Designing a minibinder against an endodeoxyribonuclease

The binder covers one face of a helix on the target, an endodeoxyribonuclease, along with a neighbouring strand and nearby loops. This surface mixes small alanine and serine side chains with charged ones.

Target sequence: MTVAALVLRLNGEPRGKGRPRVDARGAFPRIHTDSKTAKYERSVRAAAAAEMDGRDPFEGPVSVALRFRMPIPRSATKRVRAAMAAGEIAHTSRSDLDNMAKAILDALNTVAFADDAQICRLFCTKVYAETPGVDVKVEAFAPQAGAEQ

Starting binder, 86 residues: DKYKRILRLLINLALSADNGNEDSPEYKEALKEFSELVKKLSPEDLKAMKEYIKKLGAFDPVDDDEKIFEKDKDNPAYIFLRKLMQ

Predicted complex (target, then binder):
Amino acid sequence: MTVAALVLRLNGEPRGKGRPRVDARGAFPRIHTDSKTAKYERSVRAAAAAEMDGRDPFEGPVSVALRFRMPIPRSATKRVRAAMAAGEIAHTSRSDLDNMAKAILDALNTVAFADDAQICRLFCTKVYAETPGVDVKVEAFAPQAGAEQ
Amino acid sequence: DKYKRILRLLINLALSADNGNEDSPEYKEALKEFSELVKKLSPEDLKAMKEYIKKLGAFDPVDDDEKIFEKDKDNPAYIFLRKLMQ
């Protein structure tokens, strides 16, 4: 029996996990997640919850695929922009793929899966695109020869 | 489900607007679809939509989206959020 995959296409430039900040107003140092990143994560979580459509989180091992659509620089020439949009130029400029993935995975936690320890396969890539965003797929992982492709 | 589609459009509109992408063709097309869908909602639908958002635990991020759109009071997303939060 195949459990339906969670599939999301979200817009907006990907955000990465920021360093927690200490709240200077408190009697003790307190850690704050950056407010824009926290909002982003809540929005991702809301979209995921809607797509789960009342289903319980996936049980057992899961495979997660994340495709980060990064903005094409405004300074790119027409030729370079076209090549970037066509996937002919890899995204290697400054961005933190693992921090961006962490933000998405934290947003999915308790919605798509109960514990990120369930993730046995994580595929992440970043590409240039005209419309920035993130594509997300979560599916049950079936450990067999075909699942390693 | 119409409530799911409306919410997904709203979230994506807010994410795009927060990044300054309001001039893109994708944003404009999504806003048009959103407007068409929300025009069909009755007062009973708005109540049901609010409950749907609350059950998902999505109320806080949707409530925060009002600030993103308030720069344009004629934006269908802003108008919808004003009605929803009343």
């Amino acid at each position: 029996m195949t459990v339906a995959a969670l599939v999301l296409r979200l817009n907006g430039e990907p955000r990465g996990k920021g360093r927690p900040r200490v709240d200077a107003r408190g009697a003790f140092p307190r850690i704050h997640t950056d407010s824009k990143t926290a909002k982003y994560e809540r929005s991702v979580r809301a979209a995921a919850a809607a797509e789960m459509d009342g289903r319980d989180p996936f049980e057992g091992p899961v495979s997660v695929a994340l495709r980060f659509r990064m903005p094409i620089p405004r300074s790119a020439t027409k030729r370079v922009r076209a090549a970037m949009a066509a996937g002919e130029i890899a995204h290697t400029s400054r961005s933190d793929l693992d921090n961006m993935a962490k933000a998405i995975l934290d947003a999915l936690n308790t919605v798509a899966f109960a514990d990120d320890a369930q993730i046995c396969r994580l595929f992440c890539t970043k590409v240039y695109a005209e419309t920035p965003g993130v594509d997300v797929k979560v599916e049950a992982f079936a450990p067999q020869a075909g699942a390693e492709q | 489900d119409k409530y799911k589609r409306i919410l997904r459009l709203l979230i994506n509109l807010a994410l795009s607007a927060d990044n300054g992408n309001e001039d893109s063709p994708e944003y404009k097309e999504a806003l048009k679809e959103f407007s068409e869908l929300v025009k069909k909602l009755s007062p009973e639908d708005l109540k049901a939509m609010k409950e749907y958002i609350k059950k998902l635990g999505a109320f806080d991020p949707v409530d925060d989206d009002e600030k993103i759109f308030e720069k344009d009071k004629d934006n269908p997303a802003y108008i919808f959020l004003r009605k929803l939060m009343q």

All structures here are computed, and the effect of each swap is deduced from how a predicted interface is rated, with nothing measured. Each mutant is made from and compared with the reference, the best design so far, which at first is the starting binder.

1. What does N19S, in the binder's first helix, do to predicted binding? Result: it is improved, and this mutant becomes the reference. Serine keeps what asparagine had, resting against target G12 and E13 and hydrogen bonding to the E13 backbone. Elsewhere, binder N21 gains contact with target P132 and binder E26 settles against T131, while binder L15 leaves N11. A smaller polar side chain may let this end of the helix sit more comfortably against the target loops.

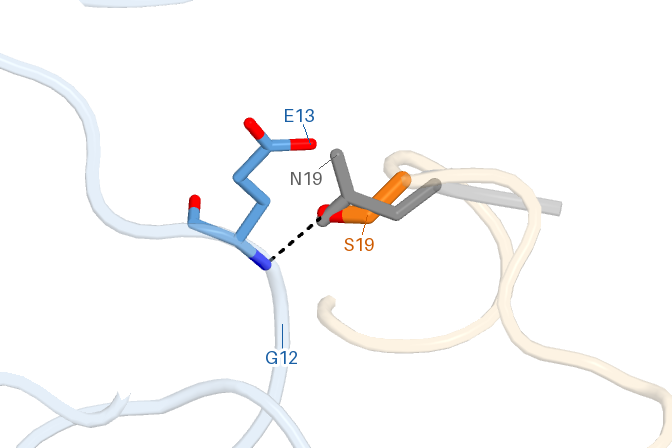
N19S beside target G12 and E13, with the old side chain in gray, the new one in orange and target residues in blue. Only one of the repeated predictions is pictured each time, with dashes for its possible hydrogen bonds; the text follows the consensus of the predictions, so the two can differ.

2. How does D60E, in the binder's fourth helix, fare? Result: it ranks lower. Glutamate keeps the negative charge and adds reach, but neither side chain makes a lasting contact with the target. Farther away, binder L15 picks up target S43, and binder E26 loses a salt bridge to R9. The contacts give no clear reason for the drop.

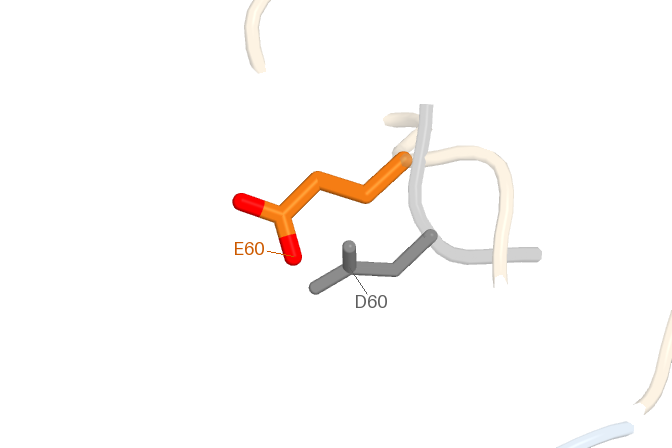
D60E, with no target residue near enough to be drawn.

3. What follows from N21D, which puts a charge in the loop after the binder's first helix? Result: predicted binding is unchanged, and N21 stays. Asparagine lies against target P132, whereas the similarly sized aspartate only grazes it. That contact seems to contribute little by itself.

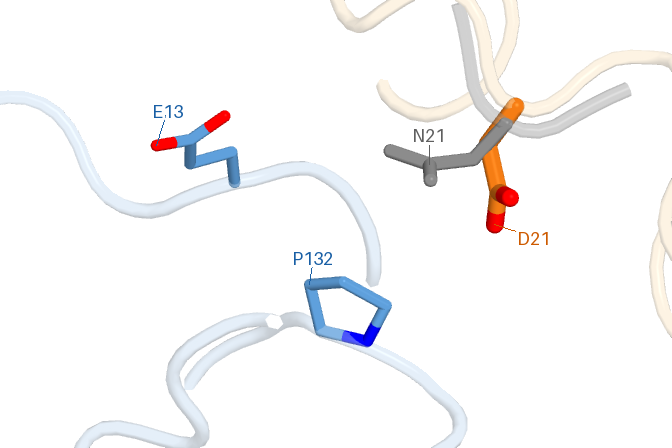
N21D with target E13 and P132.

4. How does Y52L, in the binder's third helix, compare with the reference? Result: the mutant is expected to be a weaker binder. Tyrosine only brushes target A50, and leucine has no persistent contact. Binder D63 and D65 gain salt bridges to target R42, but binder A58 leaves A46, P61 leaves R42 and D18 loses its salt bridge to K36. The aromatic ring may matter mainly as a support that positions other parts of the binder.

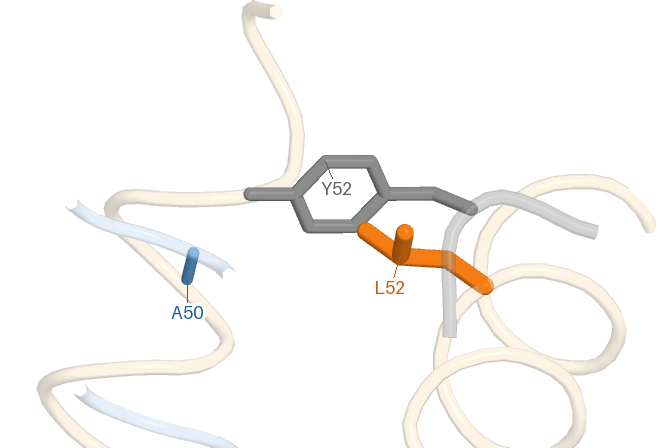
Y52L near target A50.

5. What happens when L7F places an aromatic ring in the first helix? Result: the mutant ranks level with the reference and is not kept. Leucine hardly reaches target A50, while phenylalanine lies against both A46 and A50. However, binder I11 loses A46 and A47, and binder A58 loses A46. The ring appears to take over surface that its neighbours already covered, and a new salt bridge from binder D63 to target R42 brings no net gain.

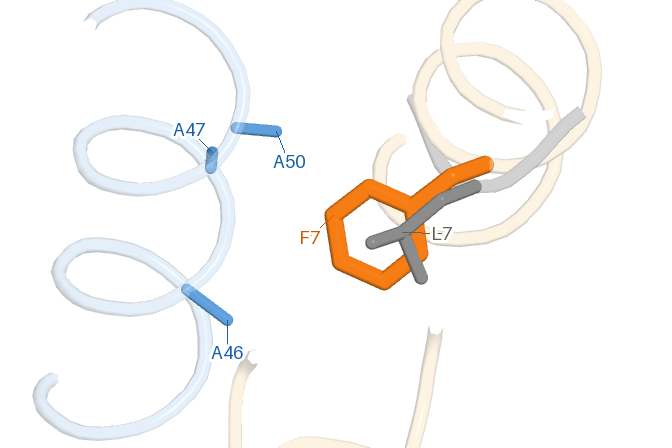
L7F with target A46, A47 and A50.

6. What is the effect of shortening an acidic side chain in the second helix with E26D? Result: predicted binding holds steady, and the reference keeps E26. Glutamate forms a salt bridge with target R9 and hydrogen bonds with N11 and T131. Aspartate gives these up and simply rests against T131. They therefore seem dispensable, perhaps because exposed polar groups are about as well served by water.

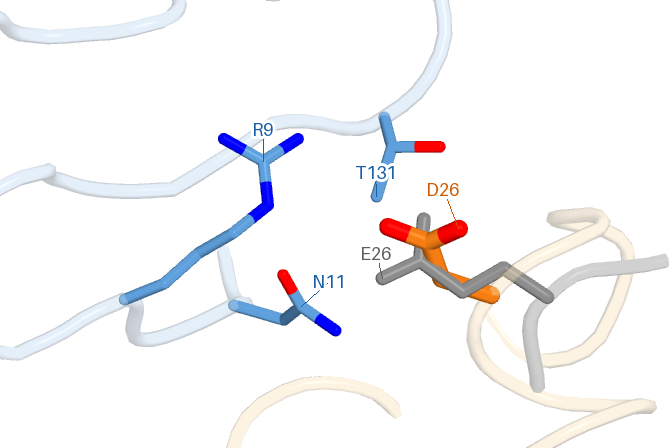
E26D with target R9, N11 and T131.

7. Where does L15Y, in the first helix, rank? Result: far lower. Leucine makes a hydrophobic contact with target Y40, but with tyrosine the binder cannot be placed on the target with any certainty. There are no reliable new contacts to compare. A plausible inference is that the longer, rigid ring and its hydroxyl do not fit a space that suits leucine.

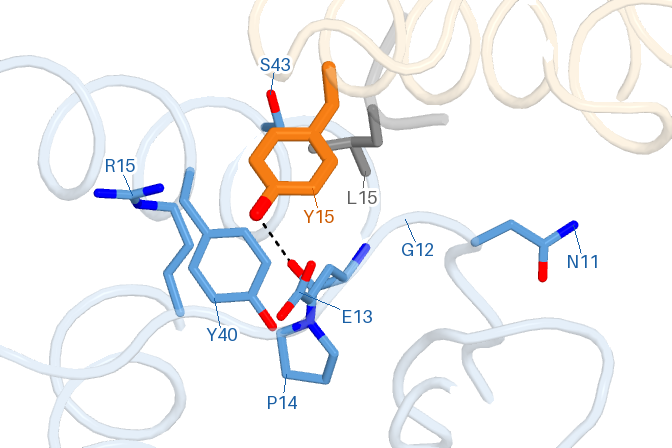
L15Y with target N11, G12, E13, P14, R15, Y40 and S43.

8. What comes of exchanging one positive side chain for another in the first helix, with R8K? Result: the mutant is expected to bind about as well as the reference, which stays as it is. Lysine preserves arginine's salt bridge with target E51, and binder L15 adds a contact with S43. Nothing here seems to depend on arginine's particular guanidinium group.

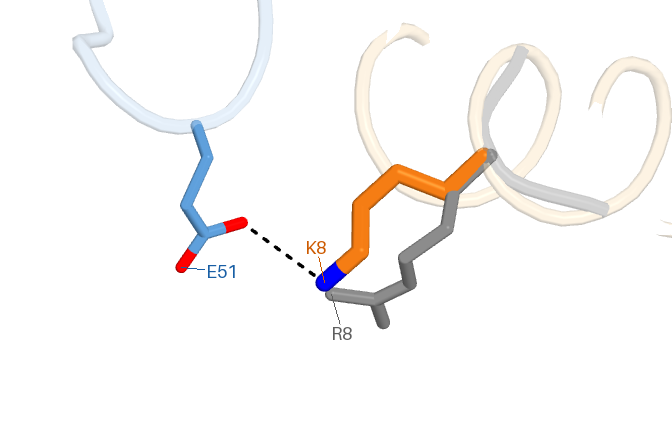
R8K with target E51.

9. And what of R8P at the same position? Result: predicted binding is reduced. The salt bridge to target E51 disappears, and proline scarcely meets A50. Binder K4 also loses its contact with A50 and its salt bridge to E51, and binder D18 parts from K36, although binder D63 gains R42. Proline cannot donate the backbone hydrogen bond that a helix needs, so distortion of the first helix may explain why the effects spread.

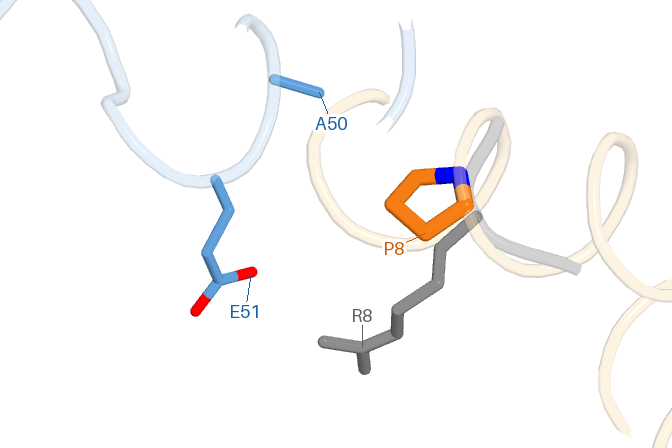
R8P with target A50 and E51.

10. How does S19K, a long, charged side chain in the first helix, affect the design? Result: a weaker binder is expected. Lysine still touches target E13, but it loses serine's contact with G12 and the hydrogen bond to the E13 backbone, and it brings a positive charge close to target R15. Binder contacts from N12 to N11, D18 to K36 and N21 to P132 also go. Bulk and repulsion probably both count against it, which fits the earlier preference for serine over asparagine.

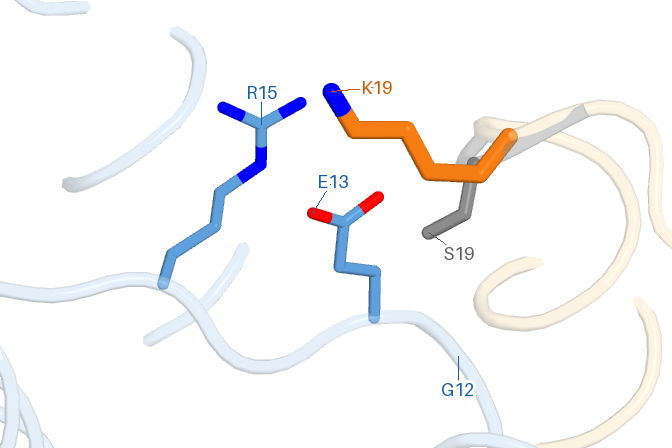
S19K with target G12, E13 and R15.

11. What does K4H do near the start of the first helix? Result: the mutant ranks lower. Lysine lies along target A50 and E51 and forms a salt bridge with E51, whereas histidine retains only A50. Being shorter and mostly uncharged at neutral pH, histidine is probably a poor partner for this acidic spot. Other contacts shift too: binder S19, E26 and A58 each give up some packing, while L15 and D63 gain partners.

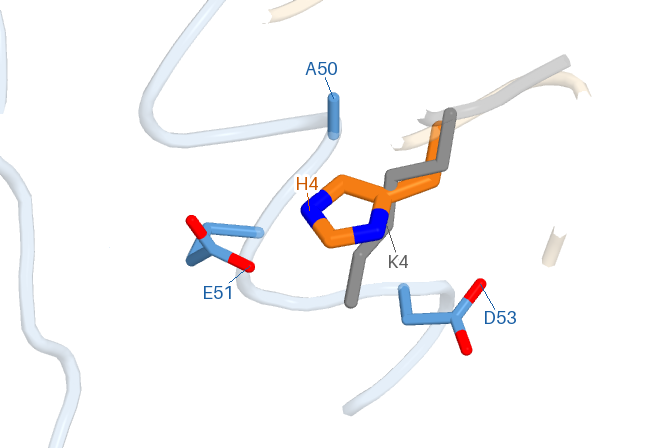
K4H with target A50, E51 and D53.

12. What is the outcome of I68L, an exchange of isomers in the fourth helix? Result: predicted binding is reduced. Isoleucine makes only glancing contact with target K39, and leucine makes none that lasts. So small a difference at the interface does not explain the outcome, though the altered branching might affect packing within the binder.

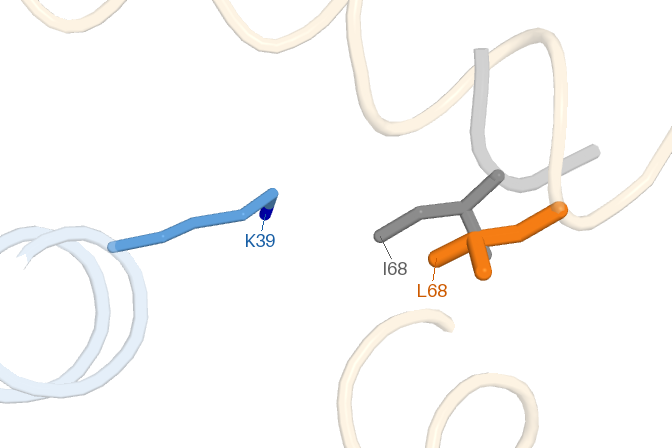
I68L near target K39.

13. How does the flexible side chain of Y52M fare in the third helix? Result: the mutant is expected to be a much weaker binder. Methionine loses tyrosine's faint contact with target A50. As with leucine here, binder A58 comes off A46 and P61 off R42, and this time binder K4 also loses its salt bridge to E51. New contacts from binder L15 to S43 and D63 to R42 do not compensate. Both replacements suggest that the ring helps hold the binding face in shape.

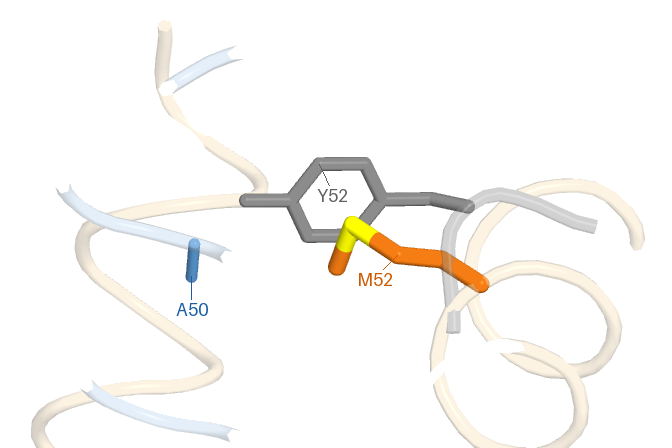
Y52M near target A50.

14. What happens with I11S, a small polar residue in the middle of the first helix? Result: predicted binding is sharply reduced. Isoleucine covers target S43, A46 and A47, and with serine no dependable arrangement of the complex emerges. Those small target side chains presumably need a substantial hydrophobic partner to fill the space above them, which serine cannot supply.

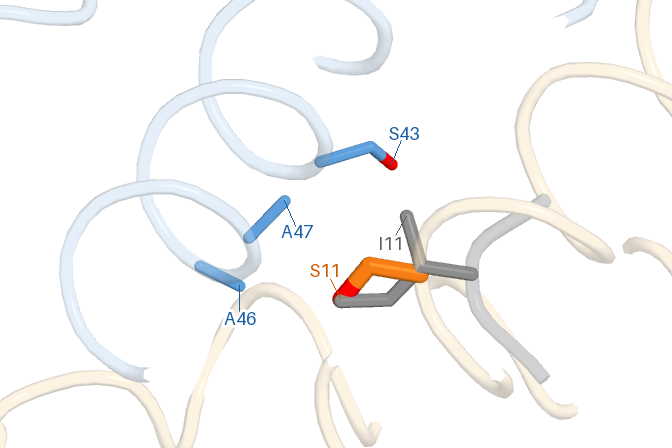
I11S with target S43, A46 and A47.

15. What does R8L, which exchanges a charge for a hydrophobic side chain, do to the design? Result: the mutant is expected to be a stronger binder and becomes the reference. Leucine gives up the salt bridge to target E51 but nestles against A47, A50 and E51. Binder K4 gains contact with D53, and binder L15 with S43. This site seems to reward nonpolar coverage more than the charge of arginine or lysine, and leucine, unlike proline, provides it while suiting a helix.

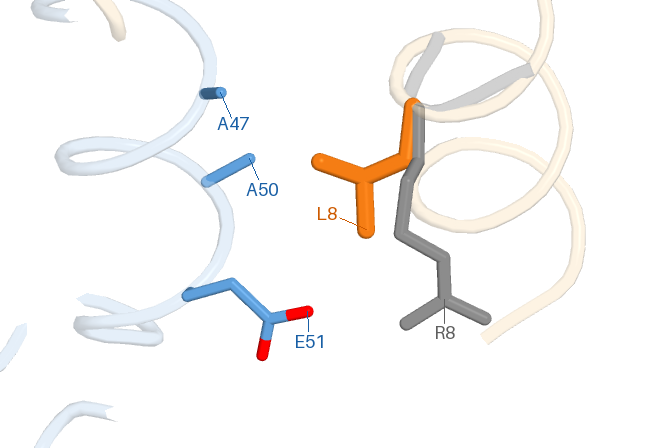
R8L with target A47, A50 and E51.

16. How does D60E fare now that the reference carries both N19S and R8L? Result: predicted binding is essentially unchanged, so D60 remains. Aspartate has no stable target contact, while glutamate now reaches target R42 and forms a salt bridge. Binder D64 already pairs with R42, so another acid may add little. The same swap ranked lower earlier, which suggests that its effect depends on the rest of the design.

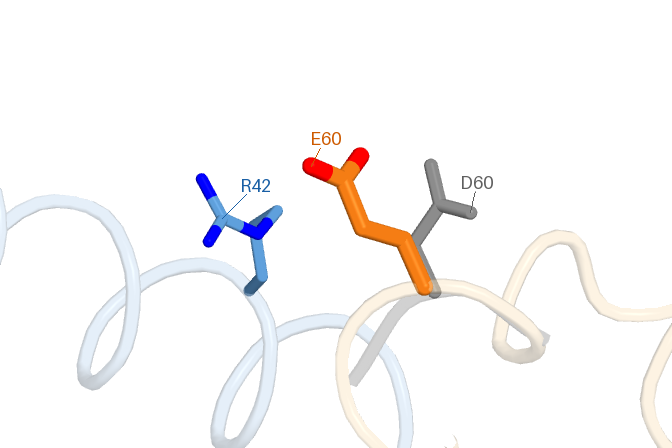
D60E with target R42.

17. What follows from P61V in the fourth helix? Result: it ranks about the same and is not adopted. Proline rests on target R42, and its backbone hydrogen bonds to K39. Valine loses that bond but touches both R42 and S43. Binder D60 gains a salt bridge to R42, while binder D65 loses one to K39 and A58 leaves A46. The gains and losses appear to cancel.

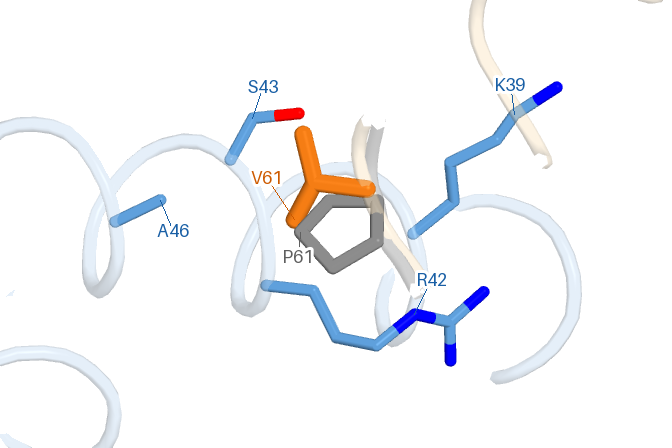
P61V with target K39, R42, S43 and A46.

The best design overall carries N19S and R8L. It ranks higher than the starting binder, and its interface is predicted with confidence.

Final binder: DKYKRILLLLINLALSADSGNEDSPEYKEALKEFSELVKKLSPEDLKAMKEYIKKLGAFDPVDDDEKIFEKDKDNPAYIFLRKLMQ

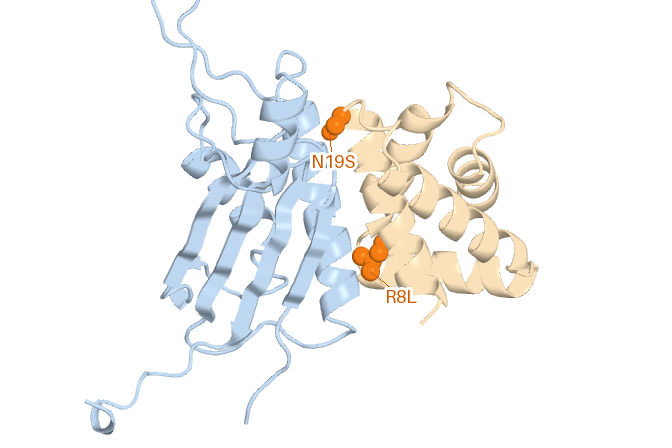
The whole final complex, with the target in pale blue, the binder in pale orange and the side chains that differ from the start as orange spheres.

For this target, the predictions favor a hydrophobic stripe along the binder's first helix. L8 covers target A47, A50 and E51, I11 covers S43, A46 and A47, and L15 meets L10, Y40 and S43. Medium-sized aliphatic side chains suit these sites, and proline at 8, serine at 11 and tyrosine at 15 are best avoided.

Polar residues complete that helix. Binder position 4 favors lysine over histidine, with salt bridges to target E51 and D53 in the final model. Position 19 favors a small polar residue against target G12 and E13, rather than a long positive one near R15. Binder N12 hydrogen bonds to the backbone of target R9 and N11, and binder D18, D64 and D65 pair with K36, R42 and K39 respectively, though none of these binder residues is varied here.

The predictions also favor keeping binder Y52 and I68, despite their slight contact with the target. Extra salt bridges to target R42 bring no evident benefit, and binder positions 7, 21, 26 and 61 tolerate the swaps tried without improving.